# Side-chain replacements in a minibinder against a POU-specific domain

The site posed a problem of mixed chemistry. On this POU-specific domain-containing protein from ray-finned fishes (Actinopterygii), leucine and phenylalanine side chains lay among charged residues and exposed loop backbone. A binder had to cover the nonpolar parts without stranding the polar ones.

Target sequence: LKILKNDLEELEQFARTFKQRRIKLGFTQGDVGLAMGKLYGNDFSQTTISRFEALNLSFKNMCKLKPLLEKWLTDAGNHHKQLH

Starting binder, 74 residues in three helices: PPVTAEEIWQLYREFYRLKRAIASLRGIPESKIEEEIRALGAAIQKAKSEEELAAILRPFIARAKKELDELLNQ

Computed backbone of the complex, before any changes:
Amino acid sequence: LKILKNDLEELEQFARTFKQRRIKLGFTQGDVGLAMGKLYGNDFSQTTISRFEALNLSFKNMCKLKPLLEKWLTDAGNHHKQLH
Amino acid sequence: PPVTAEEIWQLYREFYRLKRAIASLRGIPESKIEEEIRALGAAIQKAKSEEELAAILRPFIARAKKELDELLNQ
Repeated sequence: LKILKNDLEELEQFARTFKQRRIKLGFTQGDVGLAMGKLYGNDFSQTTISRFEALNLSFKNMCKLKPLLEKWLTDAGNHHKQLH
Repeated sequence: PPVTAEEIWQLYREFYRLKRAIASLRGIPESKIEEEIRALGAAIQKAKSEEELAAILRPFIARAKKELDELLNQ
């Protein structure tokens, strides 16, 4: 029960933060989907990214996708901070 | 049958989606829904079982559905 309560809160917080950071970094949802393919060998559609940001995926899929997007966001942030 | 994590997630995200739709129709900023989501989070933390968690979520959803219906019928 405690883990479930934390997961609900963390998923919502991350989805919101991810959207804000994605936009600030200048990536479209489609860009993220293609970049995921480069990082993990499997593209994700623009629609999947959109649904994640809107909390419109199953709990299982939200939990599976969160760590992948989190890693991408970390990598994208590091790349962005590196000069041109 | 016992309440599952997927059922609780469906309740949680349904409330979120309703509040976003309401905010959009009212023309208010998402920061206002973040406060309401946080208040729901506080209520959720008081739950002692998955059944109690669902029982907390359902009234929030029902009120949001009524509010949305009223806005759509203006």

All structures and binding effects described here were predicted by computation, and none was measured. Each mutant was built from, and compared with, the best design so far. Residues belong to the binder unless identified as the target's.

## R38Y, A47K and K48F

R38, in helix 2, had no stable target contact. In the following loop, the A47 backbone hydrogen-bonded to target K5, and K48 grazed target L1. Introducing these replacements was predicted to lower binding sharply. The mutant had no reliable placement on the target, leaving the cause open.

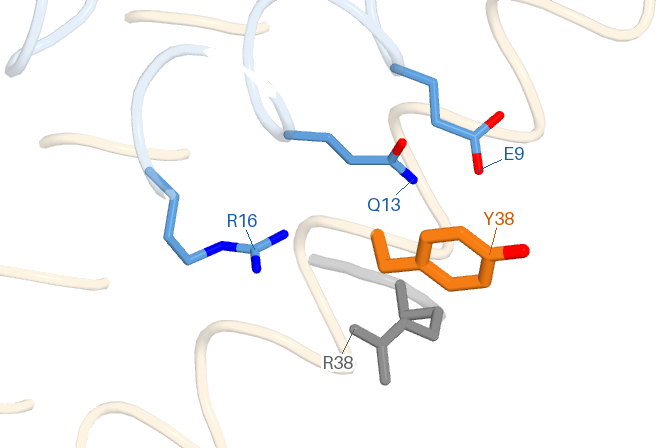
R38Y overlaid on the earlier pose near target E9, Q13 and R16, with the old side chain gray, the new one orange and target residues blue. Here and below, any dashes link polar atoms that lie close in one sampled model; the text goes by what most predictions agree on, which may be fewer bonds.

## I8F, Q45Y and L53M

I8 in helix 1 lay against target L4 and L8, the Q45 backbone hydrogen-bonded to target K5, and L53 in helix 3 brushed target L1, L4 and K5. Predicted affinity worsened greatly. No convincing complex formed. The added rings may have crowded the target's N-terminal segment.

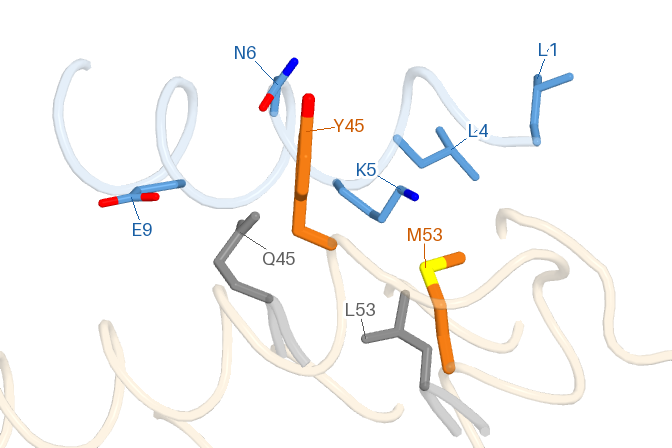
Q45Y and L53M with target L1, L4, K5, N6 and E9.

## E6R and K48L

E6 in helix 1 rested on target S58 and F59 and hydrogen-bonded to the latter's backbone, while K48 only skimmed target L1. The pair came out as a heavy loss for modelled binding, with an uncertain pose. Arginine cannot accept a hydrogen bond as glutamate does, a plausible cause that was not separated from K48L.

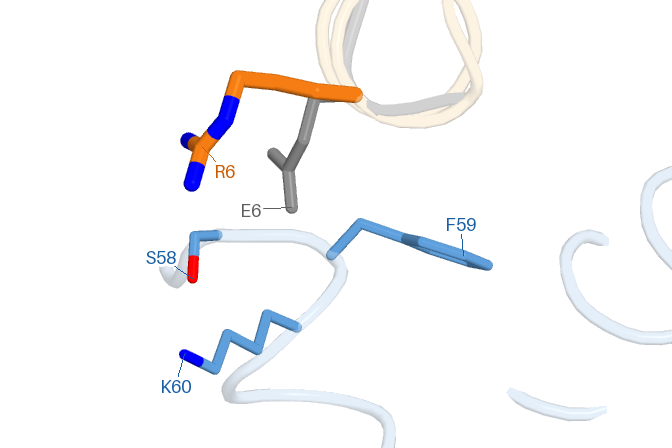
E6R overlaid on the earlier pose beside target S58, F59 and K60.

## A5S and E50I

A5 in helix 1 touched target L4 and F59, and E50 in helix 3 touched target L1. These replacements were predicted to leave binding about the same, and were not kept. S5 retained alanine's contacts, I50 met target L4, and R13 lost its hydrogen bond to the target L57 backbone. Serine was apparently small enough to fit.

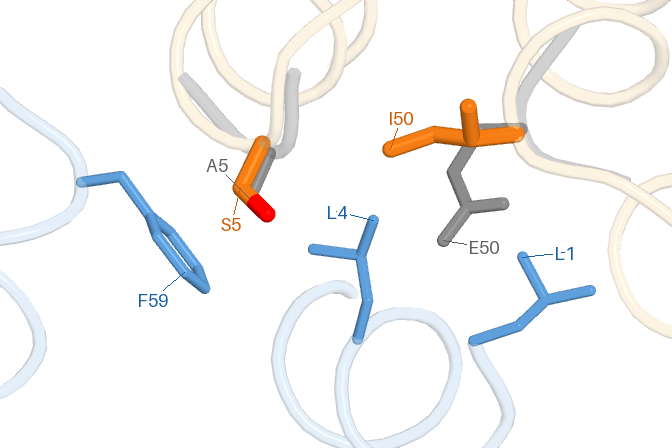
A5S and E50I with target L1, L4 and F59.

## A5F, Q45Y and E50F

Three aromatics replaced A5, beside target L4 and F59, Q45, backbone-bonded to target K5, and E50, beside target L1. Computed affinity fell steeply, and no dependable pose emerged. Phenylalanine may have overfilled a space that accepted alanine or serine, though Q45Y had also appeared in an earlier large predicted loss.

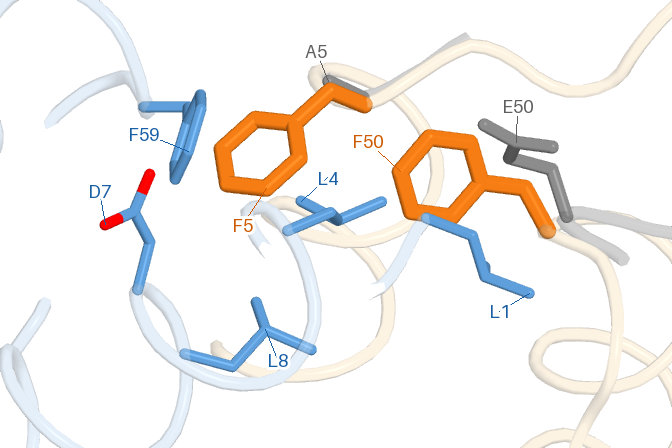
A5F and E50F overlaid on the earlier pose near target L1, L4, D7, L8 and F59.

## R20V, R38S and L53S

R20 in helix 1 sat near the like charge of target K19, R38 had no lasting partner, and L53 lightly touched target L1, L4 and K5. The result was a major loss for predicted binding, without a trustworthy complex. Serine at 53 may have weakened the binder's own hydrophobic packing.

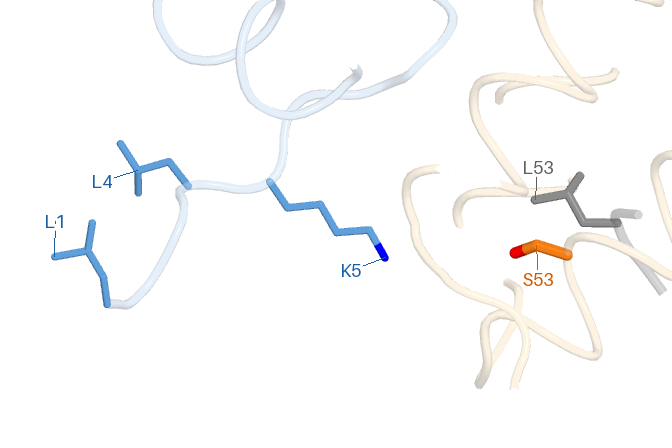
L53S with target L1, L4 and K5.

## I8M, W9Y and E34D

I8 contacted target L4 and L8. W9 nestled among target L8, L11, L55, S58, F59 and M62 and hydrogen-bonded to the target L57 backbone. E34 in helix 2 formed a salt bridge with target R16. Replacing all three was predicted to weaken binding severely, and the pose was unresolved. Tyrosine probably could not match the indole's shape and hydrogen bond, although the shorter aspartate could also have mattered.

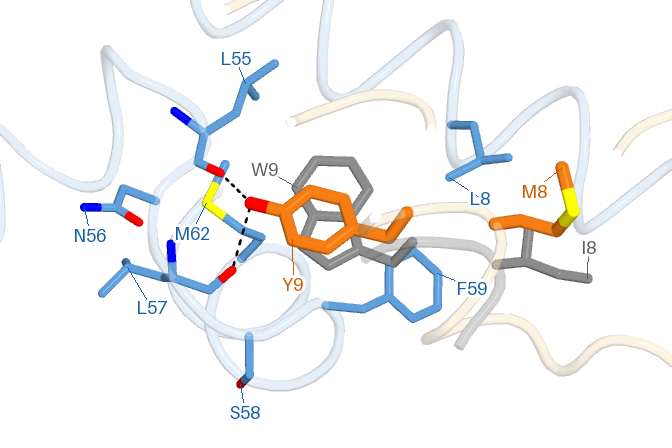
W9Y and I8M with target L8, L55, N56, L57, S58, F59 and M62.

## W9M and S49I

W9 filled the target's hydrophobic pocket, whereas loop residue S49 scarcely reached target L1. Modelled affinity was far worse, again with no credible pose. Methionine has neither the broad ring nor the NH donor. Both W9 mutants pointed to a need for tryptophan, though neither changed it alone.

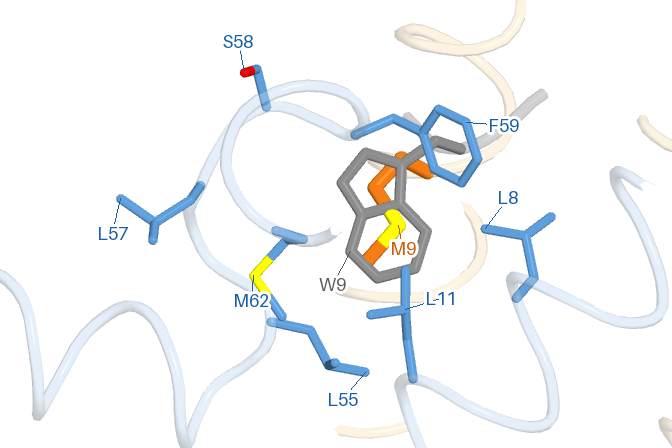
W9M with target L8, L11, L55, L57, S58, F59 and M62.

## R20S and S49L

R20 was close to target K19, and S49 grazed target L1. This pair was a loss for predicted binding, though a smaller one. The binder's position was uncertain. As with R20V, removing an apparent repulsion brought no visible benefit, and the contacts did not explain the decline.

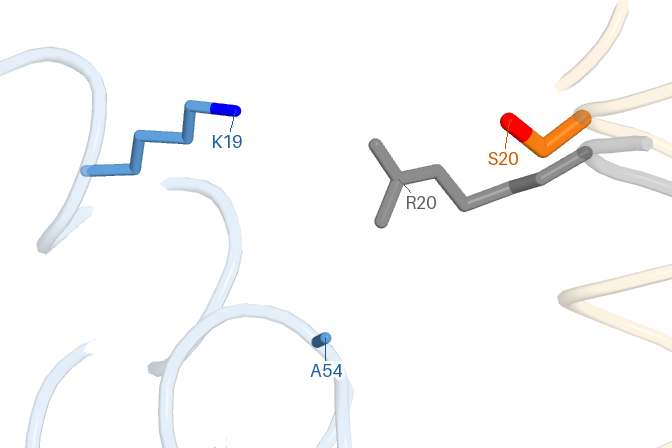
R20S with target K19 and A54.

## Y16L and E50D

Y16 in helix 1 lay on target E12 and L55, and E50 on target L1. The replacements left computed binding roughly intact and were not adopted. L16 touched only target E12, and D50 brushed target L1, K2 and I3. R20 moved from target K19 to a salt bridge with target E12, while R13 lost its bond to the target L57 backbone. Gains and losses may have cancelled.

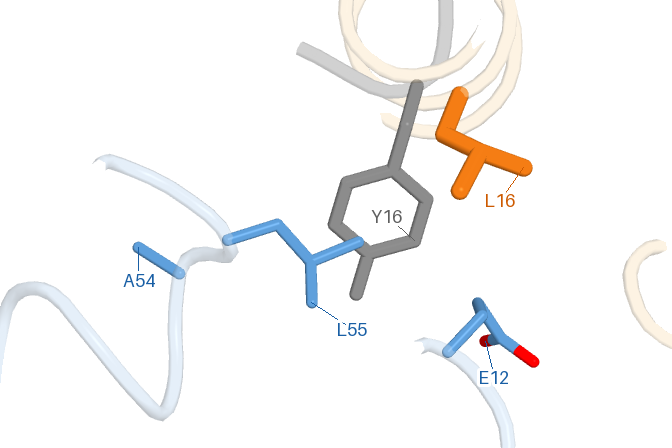
Y16L with target E12, A54 and L55.

## Y16R and E34R

Y16 covered target E12 and L55, and E34 was paired with target R16. Predicted affinity improved, and this mutant became the best design so far. The binder's new R16 kept both contacts and added a salt bridge to target E12. Arginine plausibly suited a spot needing both a positive tip and a nonpolar stem. Its role was not isolated, however, and the gain came despite a lost salt bridge at 34 and both new arginines lying near target R16.

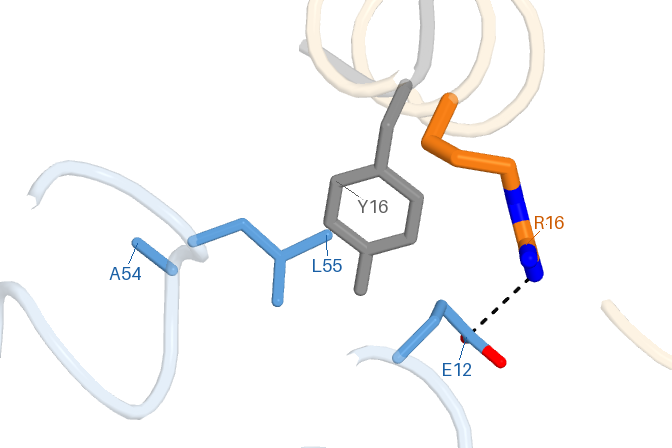
Y16R with target E12, A54 and L55.

## Y12F, R13Q and G41F

In helix 1, Y12 rested on target L8 and E12, and R13 hydrogen-bonded to target N56 and the target L55 backbone. G41 in helix 2 hardly reached target E9. Together the replacements were a gain for modelled binding and were carried forward.

F12 kept tyrosine's contacts, Q13 bonded to the backbone of target L55 and L57, and F41 spread across target L8, E9 and E12. A5 and I8 shifted from target L4 toward target I3. Filling the gap at glycine and pairing an amide with loop backbone were both likely contributors.

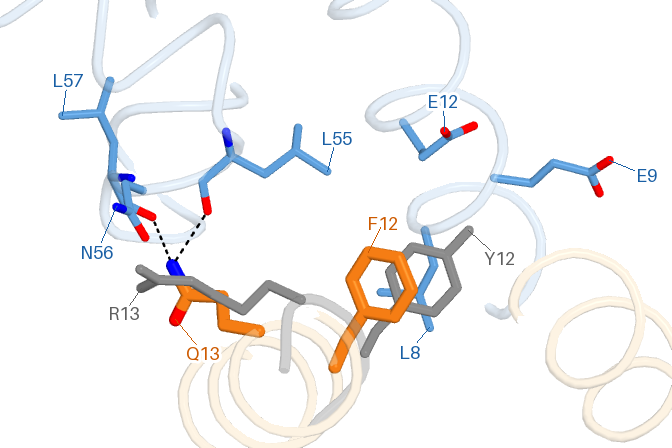
R13Q and Y12F with target L8, E9, E12, L55, N56 and L57.

## I22V, L53I and I61V

I22 in helix 1 and I61 in helix 3 had no persistent target contacts, while L53 now lay on target K5. These replacements were predicted to raise binding and were kept. The valines stayed off the interface, and I53 met target I3. Q45 gained a hydrogen bond to target N6, while A47 lost its bond to target K5. Subtle repacking may have helped, but the contacts gave no clear explanation.

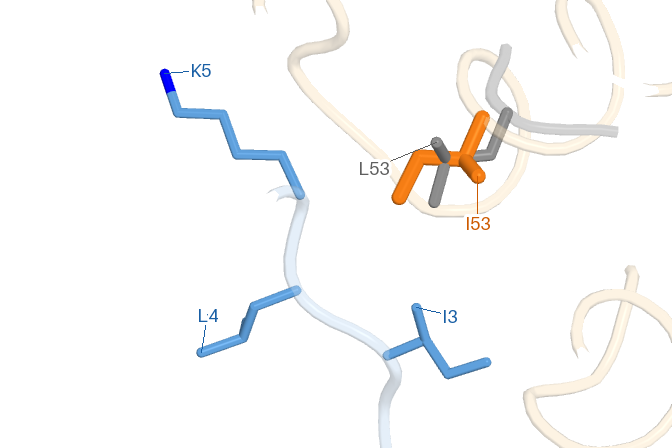
L53I with target I3, L4 and K5.

## I8Y, F12W and I53V

I8 and I53 both touched target I3, and F12 covered target L8 and E12. Computed affinity dropped sharply, and no reliable complex remained. Larger rings at 8 and 12 may have crowded the face around W9. Every replacement of I8 had accompanied a large predicted loss, always alongside other changes.

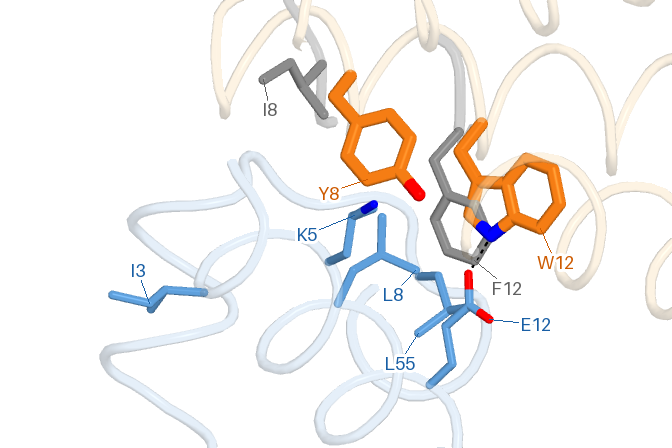
F12W and I8Y with target I3, K5, L8, E12 and L55.

## I33F and I44V

In helix 2, I33 made no regular target contact, and I44 leaned on target K5. The pair was a gain for predicted binding and was retained. F33 stayed off the target and V44 still touched target K5. Binder R16 and R34 now both formed salt bridges with target E12, and E50 replaced I53 against target I3. The benefit was probably indirect, perhaps a small adjustment of helix 2.

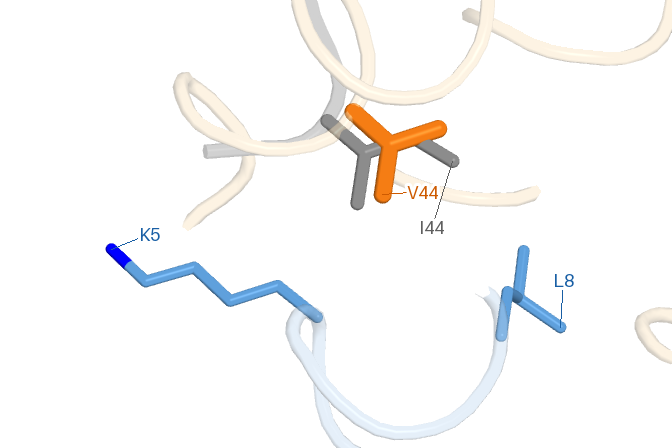
I44V with target K5 and L8.

## L40E and F41H

In helix 2, L40 just reached target L8, and F41 covered target L8, E9 and E12. Introducing these polar residues was predicted to reduce binding greatly. E40 found no stable partner. H41 hydrogen-bonded to target E9 but left target L8 and E12, and binder F12 and R16 came off target L55. The hydrogen bond apparently could not repay the lost nonpolar cover or a charge placed near the binder's core.

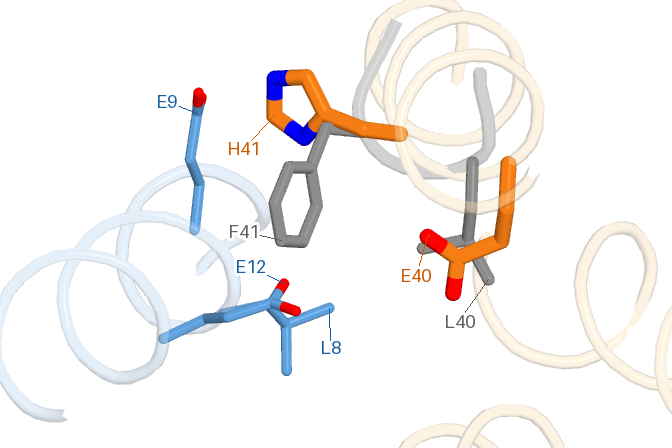
F41H and L40E with target L8, E9 and E12.

## R34S, E50Q and L57F

R34 bridged to target E12 and lay along target R16. E50 touched target K2 and I3, bonding to the latter's backbone, and L57 in helix 3 contacted target L8. Modelled affinity worsened markedly. S34 lost the salt bridge, Q50 moved to target L4, and F57 only grazed target L8. A5 and I8 also left target I3. Several anchors were lost at once, so none could be singled out.

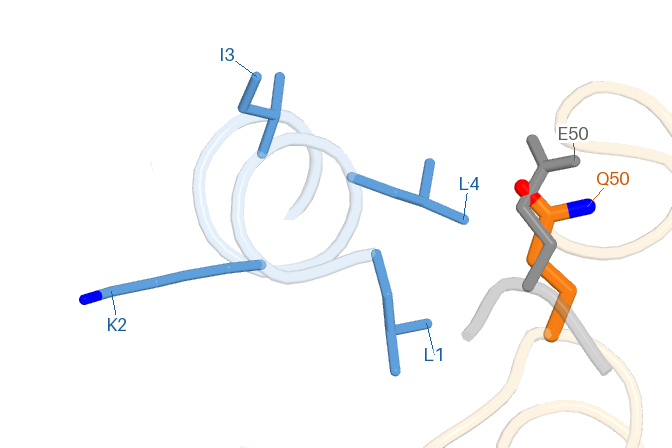
E50Q with target L1, K2, I3 and L4.

## L40I and L57F

L40 lightly touched target L8, and L57 sat against it. This mutant was a loss for predicted binding and was set aside. Neither I40 nor F57 held a target contact, and A5 and I8 again left target I3. Both L57F mutants showed that shift, suggesting that the ring fitted poorly beside target L8.

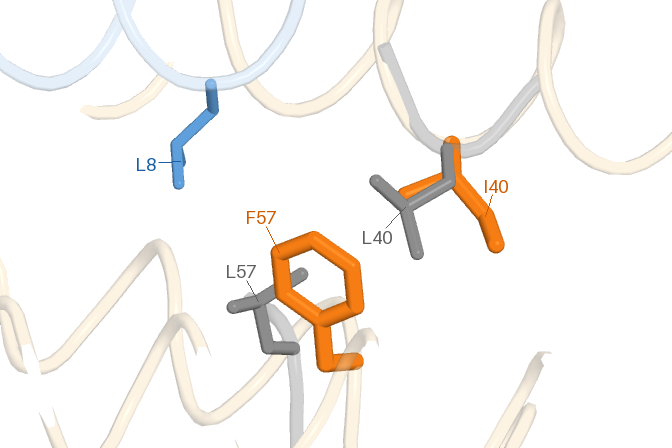
L57F and L40I with target L8.

## What the target wanted from a binder

The best design overall carried Y12F, R13Q, Y16R, I22V, I33F, E34R, G41F, I44V, L53I and I61V. It had a confidently modelled interface and far better predicted binding than the start.

Final sequence: PPVTAEEIWQLFQEFRRLKRAVASLRGIPESKFREEIRALFAAVQKAKSEEEIAAILRPFVARAKKELDELLNQ

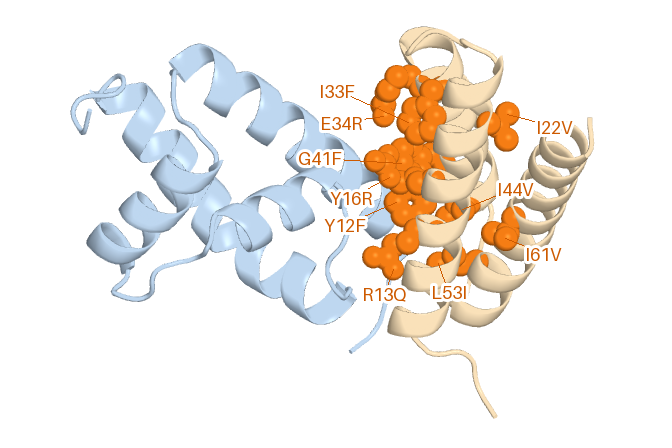
The final complex, with the target pale blue, the binder pale orange and side chains that differ from the start as orange spheres.

The predictions favored a hydrophobic centre, with tryptophan at 9 in the pocket lined by target L8, L11, L55, F59 and M62, and F12, F41 and L57 covering target L8. Around it they favored hydrogen bonds to exposed target backbone: E6 to target F59 and K60, Q13 to target L55 and L57, and E50 to target I3. Arginines at 16 and 34 paired with target E12. Along the target's N-terminal segment they favored a small residue at 5 and aliphatic ones at 8, 44 and 53, with Q45 bonding to target K5 and N6.

They disfavored mutants that replaced W9, reversed the charge at 6, made 40 and 41 polar, or put aromatic rings at 5, 8, 45 or 57. Because replacements always came in groups, these preferences were inferences from combinations.